# A nanobody against a putative endonuclease from Bacteroidota

Target, a putative endonuclease: MKEYYVYILKCKDGSYYTGITNDMDRRLWEHREGINVKCYTYRRRPVELVYFETFIDVNQAIAFEKQVKGGQEKESSYY

Starting nanobody, numbered sequentially along its chain: QVQLQESGGGLVQSGGSLRLSCAASRNIKHLPTVGWYRQAPGNQRELVASIKRTGFAEYVDSVKGRFTISRDIAENTVYLQMNSLNPEDTAVYYCKGEALVNGDLYSYWGKGTQVTVSS

Structure prediction before any mutation:
């Protein structure tokens, strides 16, 4: 059974990135190492993990992620 | 360093109750999110309940209405009250704390406590 994390990174430029994952260690490593060059955080490294919350129910995690993003400055979706 | 110690496991008859404790070894300035996990022989460790830093609790469906997670902040202890136990609840139960320290996620596990439910 998987846990889900909703997390917030503070980027070098002072902006914030909100994400969701079922593997916080791997995802944080990917952000810090710049594995995905299309990710919002790639050009804004280093990043600092400043918040997280865990969930059993993926639907509650998604709802919380949307609530958090609605309360923050939004960014375009990059892939 | 923060250490977690589980206690309260044991042998109980089906329909019985146990109360597990997860005590932190030191005062924690930042309350962690705490989850109770269980692992039966041959299975992966699975989350059964968590209590968030805000005090809200979340449960998997198989334990809803039977298990209650709670936190005593003054004692640095998280409890799992387990009622209406059945043999499928037999497992080693672990607590896990997760906290943010200087921008990094730290996880700390207890050593586990055995719960055995006889028919």
């Amino acid at each position: 059974m998987k846990e889900y994390y909703v997390y917030i990174l503070k980027c070098k430029d002072g902006s914030y990135y909100t994400g969701i994952t079922n593997d916080m260690d791997r995802r944080l490593w990917e952000h810090r190492e710049g594995i995905n060059v299309k990710c919002y955080t790639y050009r804004r490294r280093p990043v600092e993990l400043v918040y997280f919350e865990t969930f059993i129910d993926v639907n509650q995690a998604i709802a919380f992620e949307k609530q958090v993003k609605g309360g923050q400055e939004k960014e375009s979706s990059y892939y | 360093q923060v250490q977690l110690q589980e206690s309260g496991g044991g042998l109980v008859q089906s329909g019985g109750s146990l109360r597990l404790s997860c005590a932190a070894s030191r005062n924690i300035k930042h309350l962690p999110t705490v989850g109770w996990y269980r692992q039966a022989p041959g299975n992966q460790r699975e989350l059964v309940a968590s209590i968030k830093r805000t005090g809200f609790a979340e449960y998997v469906d198989s334990v809803k209405g039977r298990f209650t997670i709670s936190r005593d902040i003054a004692e640095n202890t998280v409890y799992l009250q387990m009622n209406s136990l059945n043999p499928e609840d037999t497992a080693v139960y672990y607590c896990k704390g997760e906290a943010l320290v200087n921008g990094d996620l730290y996880s700390y596990w207890g050593k586990g406590t055995q719960v055995t439910v006889s028919s």

All structures and binding effects described here are computed estimates that only experiments could confirm.

## CDR3 and CDR2 along the target's strands

Round 1 tested Leu100Phe in CDR3, where the nanobody's leucine lay against target Leu49, Val50 and Phe52. When this mutation was introduced into the starting design, our first reference, predicted binding declined. No reliable pose emerged, so we can only suspect that the ring was too bulky for the site.

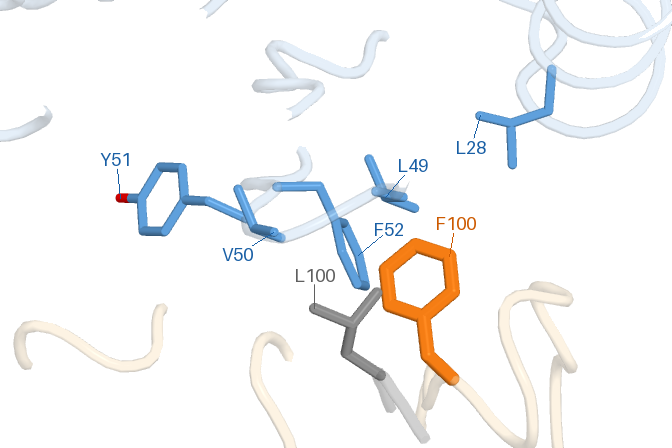
Leu100Phe near target Leu49, Val50 and Phe52, with the old side chain gray, the new one orange and target residues blue. The close-ups each come from a single predicted structure, whose polar contacts are dashed; a bond that most other predictions lack is treated as absent in the text.

Round 2 combined Glu58Gln in CDR2 with Leu105Phe in CDR3. The glutamate had touched target Phe55 and Ile56 and hydrogen-bonded to the backbone of Ile56 and Asp57, while the leucine had rested on target Met24 and Phe52. With both mutations, binding was predicted to be far better, and this design became the reference.

The glutamine bonded to the target backbone at Thr54 and Ile56, and the phenylalanine added target Tyr5 to the leucine's partners. An amide can both donate and accept hydrogen bonds, and a ring covers more hydrophobic surface, so either mutation could have helped.

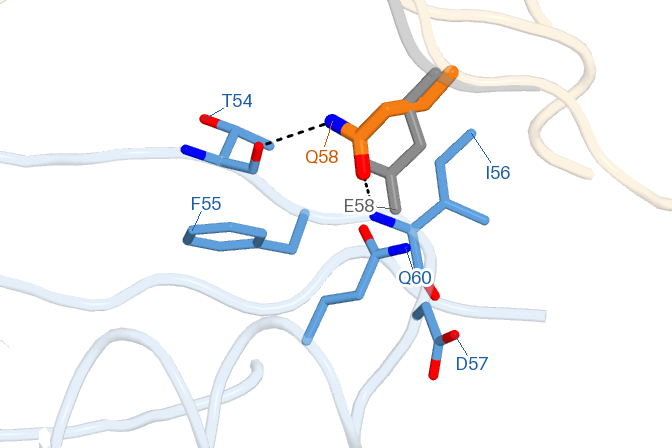
Glu58Gln beside target Thr54, Phe55, Ile56 and Asp57.

Round 3 made Lys52Asn in CDR2, replacing a lysine that formed a salt bridge with target Glu53 and a hydrogen bond to the backbone of target Thr54. Modelled target engagement improved, and the mutation joined the reference. The asparagine hydrogen-bonded to target Glu53, and nanobody Thr33 gained a bond to target Thr54. A short, less flexible side chain may have fitted well enough to outweigh the lost salt bridge.

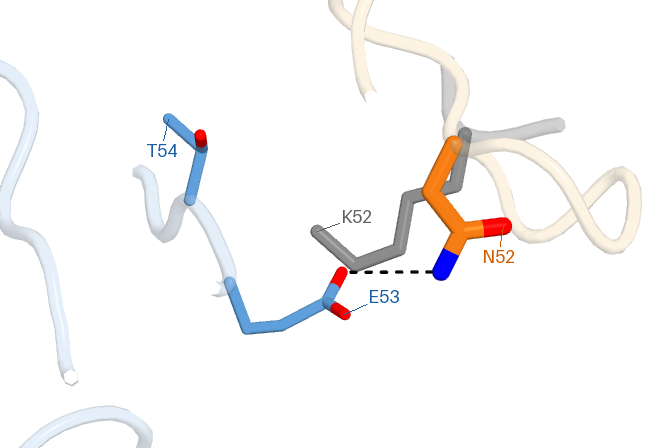
Lys52Asn with target Glu53 and Thr54.

## CDR3 at target Glu3 and the Leu49 to Phe52 stretch

Round 4 paired Tyr59Ser with Leu100Val. The tyrosine had only grazed target Ile56, whereas the leucine now spanned target Leu49, Val50, Tyr51 and Phe52. When the pair was introduced, computed binding declined, and the reference stood. Serine remained marginal, but valine lost target Val50 and Tyr51. Its shorter reach is a plausible cause, although the mutations were not separated.

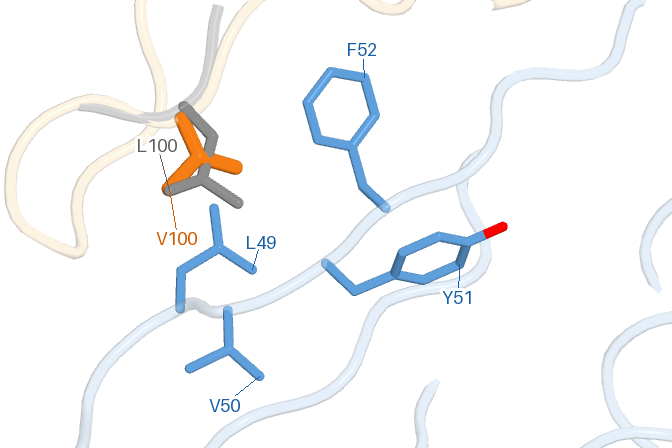
Leu100Val against target Leu49, Val50, Tyr51 and Phe52.

Round 5 introduced Glu98Lys and Leu100Ile. The glutamate had touched target Tyr5 and Phe52 and hydrogen-bonded to Tyr5 and Thr54, close to the like charge of target Glu3. The leucine covered target Leu49 through Phe52. Binding was expected to be better with these mutations, and both entered the reference.

The new lysine kept the Tyr5 bond and formed a salt bridge with target Glu3, which nanobody Lys96 gave up. Isoleucine preserved the leucine's contacts. Turning repulsion into attraction is the likelier explanation, but a contribution from isoleucine cannot be excluded.

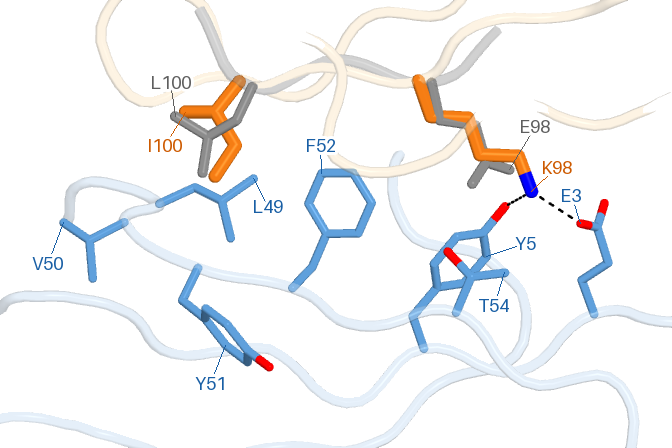
Glu98Lys and Leu100Ile with target Glu3, Tyr5 and Leu49 through Phe52.

## The loops around target Phe52 and Arg32

Round 6 combined Pro32Gly in CDR1 with Gly103Asp in CDR3. The proline had rested on target Phe52, and the glycine's backbone had hydrogen-bonded to target Arg32 and the backbone of target Leu49. Predicted engagement fell sharply, and the pair was dropped.

The new glycine scarcely reached Phe52. The aspartate lost the Leu49 bond and sat near negatively charged target Glu48, while nanobody Lys98 lost its bond to target Tyr5. Both repulsion and a looser CDR1 may have contributed.

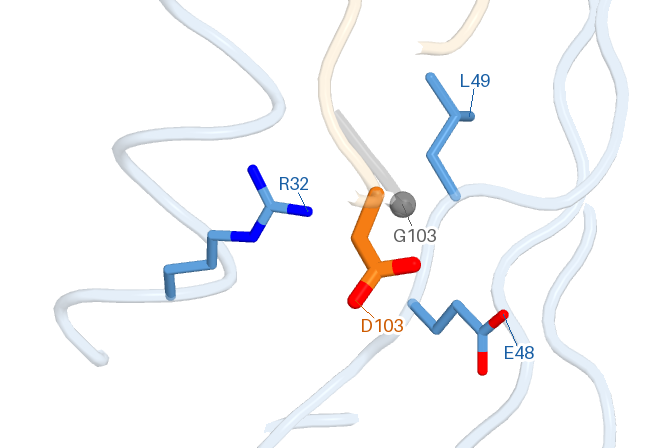
Gly103Asp near target Arg32, Glu48 and Leu49.

Round 7 tried Pro32Trp, again replacing the proline that lay on target Phe52. When it was introduced, predicted binding held about steady, and the reference kept proline. Tryptophan touched target Tyr51 as well as Phe52, suggesting that there was room for bulk here but little reward for it.

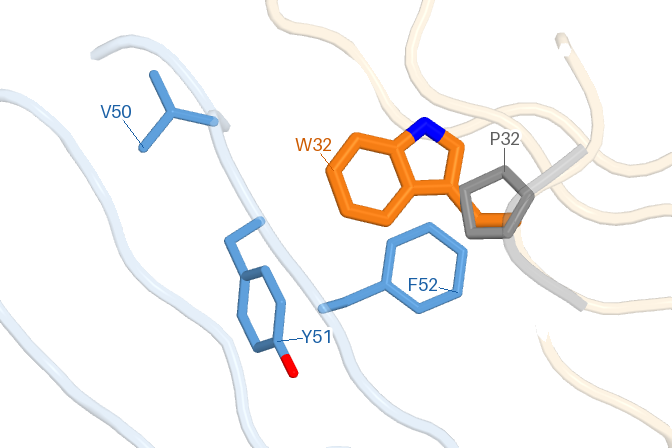
Pro32Trp beside target Tyr51 and Phe52.

Round 8 made Arg53Pro and Lys98Phe. The arginine had no stable target contact, while the lysine bonded to target Glu3 and Tyr5 and lay against Phe52. With these mutations, binding was expected to be far poorer, so neither was kept.

Phenylalanine touched the same residues but could form neither the salt bridge nor the hydrogen bond. Proline made no lasting contact, yet may have distorted CDR2. Nanobody Pro32 also left target Phe52, and nanobody Thr33 lost its bond to target Thr54.

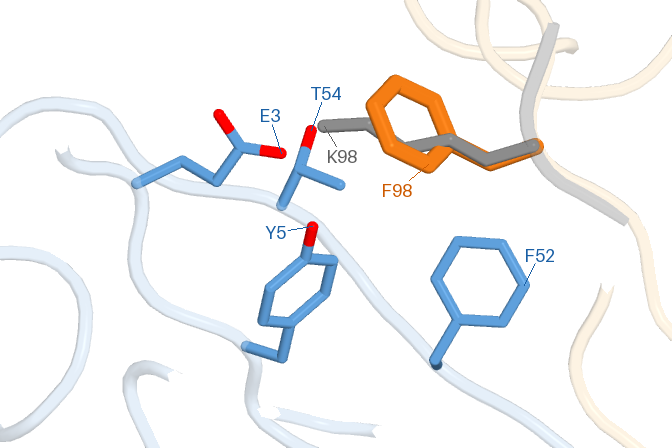
Lys98Phe with target Glu3, Tyr5 and Phe52.

## CDR3 beside the target helix

Round 9 combined Thr33Leu with Phe105Ser. The threonine had hydrogen-bonded to target Thr54, and the phenylalanine had nestled among target Tyr5, Met24, Leu49 and Phe52. Modelled engagement was greatly reduced, leaving the reference unchanged.

Leucine touched target Phe52 and Thr54 without the hydrogen bond. Serine exchanged the hydrophobic contacts for a bond to target Asp25, and nanobody Lys98 switched its salt bridge from target Glu3 to Asp25. Emptying the hydrophobic site probably mattered, though both mutations removed interactions.

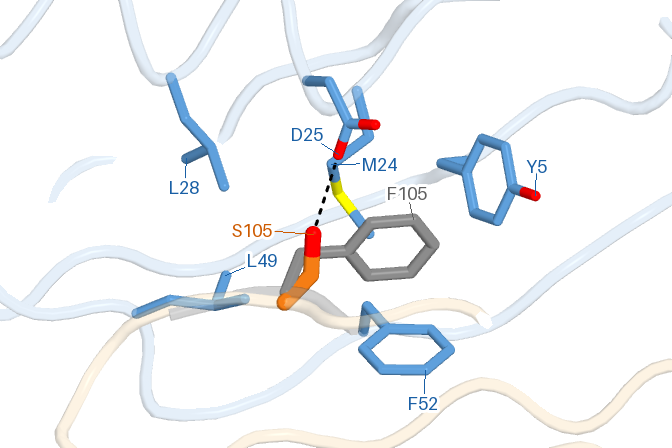
Phe105Ser near target Tyr5, Met24, Asp25, Leu49 and Phe52.

Round 10 tested Arg53Ser with Asp104Val. The arginine had no steady partner, but the aspartate formed a salt bridge with target Arg32. When both were introduced, computed binding declined, and they were discarded. Serine found no partner either, and valine only brushed target Leu49, making the lost salt bridge the most likely cause.

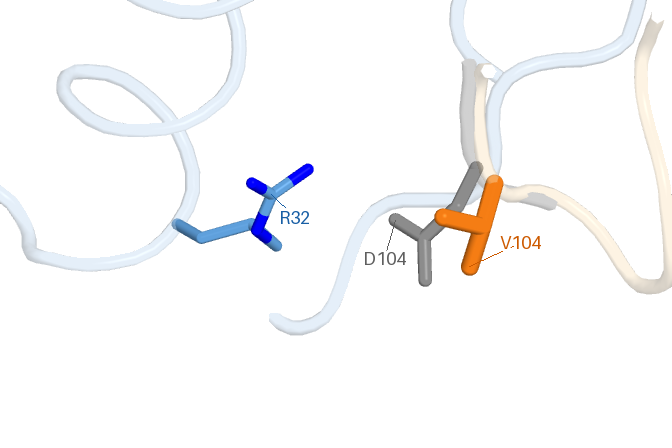
Asp104Val with target Arg32.

Round 11 paired Lys98Pro with Phe105Ile, replacing the lysine bonded to target Glu3 and Tyr5 and the ring among target Tyr5, Met24, Leu49 and Phe52. Binding was predicted to be far poorer, and the reference stood.

Proline lost both polar interactions, although nanobody Lys96 regained its bridge to target Glu3. Isoleucine retained the ring's partners and added target Asp25 and Leu28. Touching more residues was therefore not enough, perhaps because isoleucine fitted less snugly or proline strained CDR3.

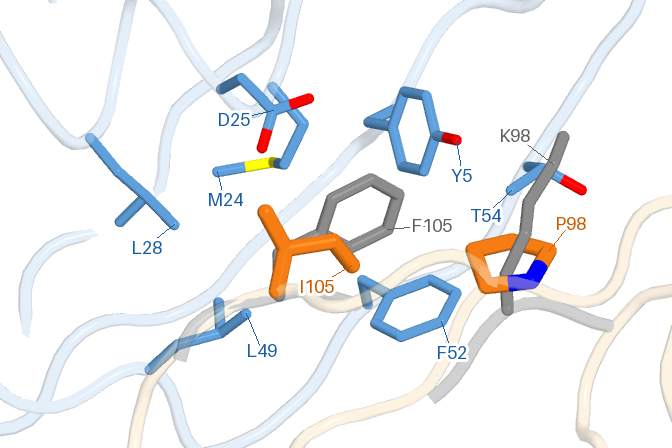
Phe105Ile and Lys98Pro with target Tyr5, Met24, Leu28, Leu49 and Phe52.

Round 12 changed that same ring alone, with Phe105Met. Predicted engagement was reduced, so phenylalanine stayed. Methionine still touched target Tyr5, Met24 and Phe52 but missed Leu49, and nanobody Tyr37 no longer packed against target Glu3. A flexible chain apparently filled the site less well than a flat ring.

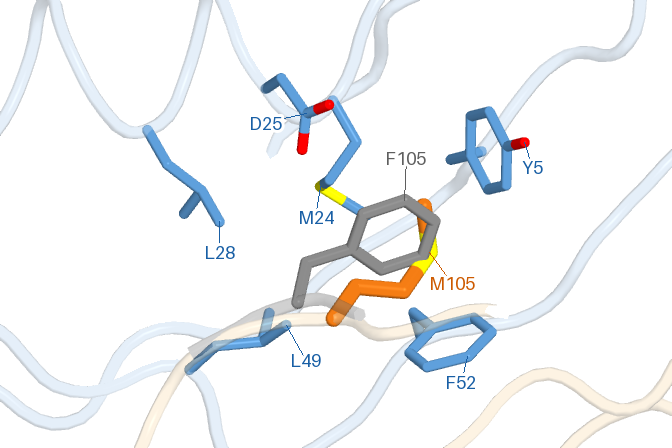
Phe105Met among target Tyr5, Met24, Leu49 and Phe52.

## The target backbone near Ile56 and the surface around Phe52

Round 13 made Gln58Asn. The glutamine had hydrogen-bonded to the target backbone at Thr54 and Ile56 and lain against Phe55 and Ile56. When the mutation was introduced, modelled binding declined, and glutamine was retained. Asparagine still touched Ile56 but made neither bond, probably because its amide, one carbon closer to the main chain, fell short.

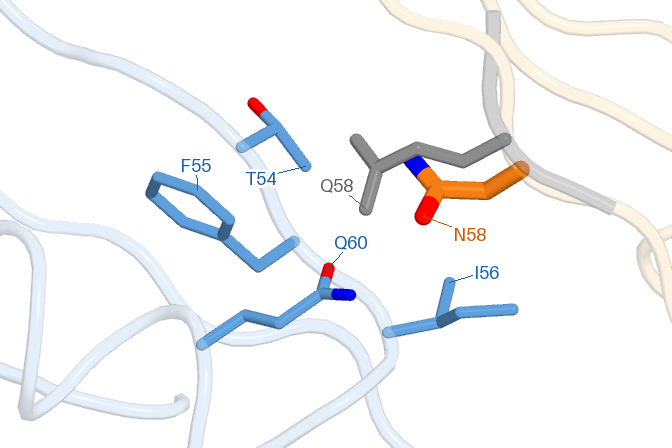
Gln58Asn beside target Thr54, Phe55 and Ile56.

Round 14 tested Phe105Val, replacing the ring that contacted target Tyr5, Met24, Leu49 and Phe52. Binding was expected to be far poorer, and the mutation was dropped. Valine reached only Phe52. Nanobody Gly103 also lost its backbone bond to target Leu49, and nanobody Lys98 its packing on target Tyr5, suggesting that the ring helped seat the surrounding loop.

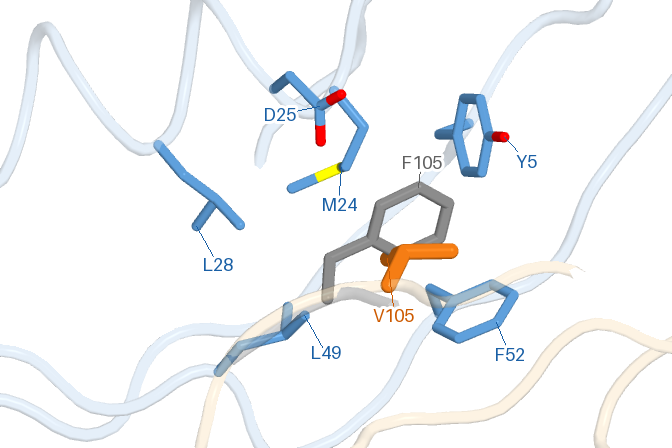
Phe105Val with target Tyr5, Met24, Leu49 and Phe52.

Round 15 combined Asn52Asp with Ile100Tyr. The asparagine had hydrogen-bonded to target Glu53, and the isoleucine had covered target Leu49 through Phe52. Computed engagement fell steeply, and neither was kept. Without a trustworthy pose, contacts could not explain the result. Aspartate might have repelled Glu53, and tyrosine might have been too large, as suspected for phenylalanine in round 1.

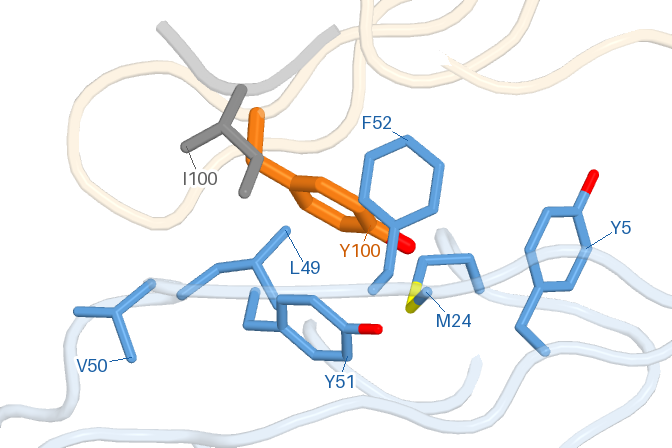
Ile100Tyr, laid onto the earlier design's pose, near target Leu49 through Phe52.

Round 16 paired Thr33Asn with Gln58Ser. The threonine had bonded to target Thr54, and the glutamine to the target backbone at Thr54 and Ile56. When both were introduced, predicted binding declined, and the reference stood. Asparagine preserved the threonine's interactions, whereas serine hardly touched Ile56. As in round 13, insufficient reach at nanobody position 58 was the probable cause.

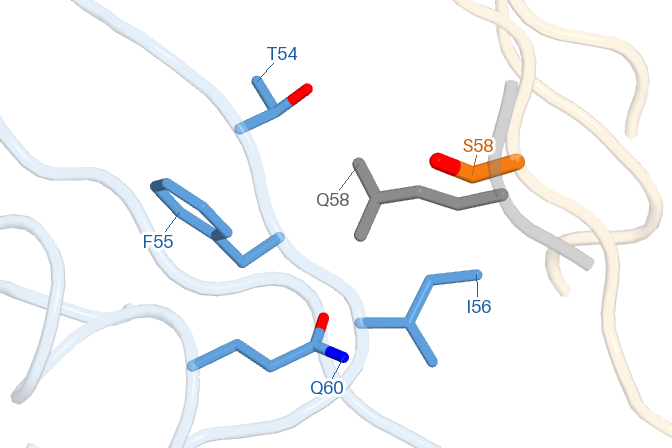
Gln58Ser near target Thr54, Phe55 and Ile56.

## What the target wants from a binder

The best design came from round 5 and carried Lys52Asn, Glu58Gln, Glu98Lys, Leu100Ile and Leu105Phe. Its interface was confidently modelled, and its predicted binding was far better than that of the start.

Final sequence: QVQLQESGGGLVQSGGSLRLSCAASRNIKHLPTVGWYRQAPGNQRELVASINRTGFAQYVDSVKGRFTISRDIAENTVYLQMNSLNPEDTAVYYCKGKAIVNGDFYSYWGKGTQVTVSS

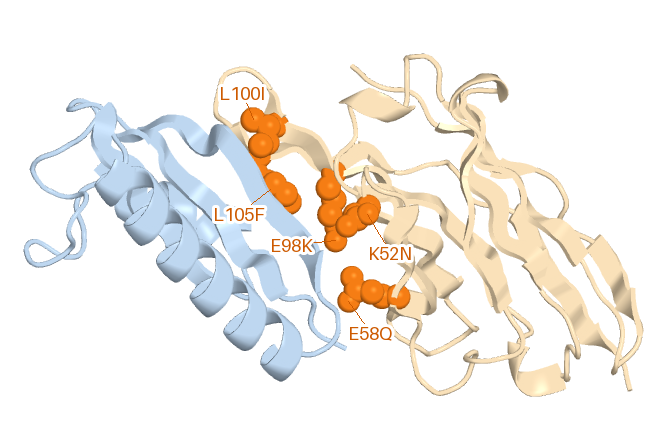
The final complex, with the target pale blue, the nanobody pale orange and side chains that differ from the start as orange spheres.

The predictions favored hydrophobic side chains of the right shape around target Phe52. Nanobody position 105 did best with phenylalanine, which also reached target Tyr5, Met24 and Leu49. Position 100 suited a medium aliphatic residue, isoleucine or leucine, along target Leu49 through Phe52.

Around this core, they favored well-placed polar groups on the nanobody: Gln58 for the target backbone at Thr54 and Ile56, Asn52 for target Glu53, and Thr33 for target Thr54. With less certainty, since these were changed only in pairs, they favored Lys98 opposite target Glu3, Asp104 opposite target Arg32, and Gly103 against the backbone of target Leu49.

The predictions argued against aromatic rings at nanobody position 100, small or flexible replacements at 105, shorter side chains at 58, and negative charges beside target Glu3, Glu48 or Glu53.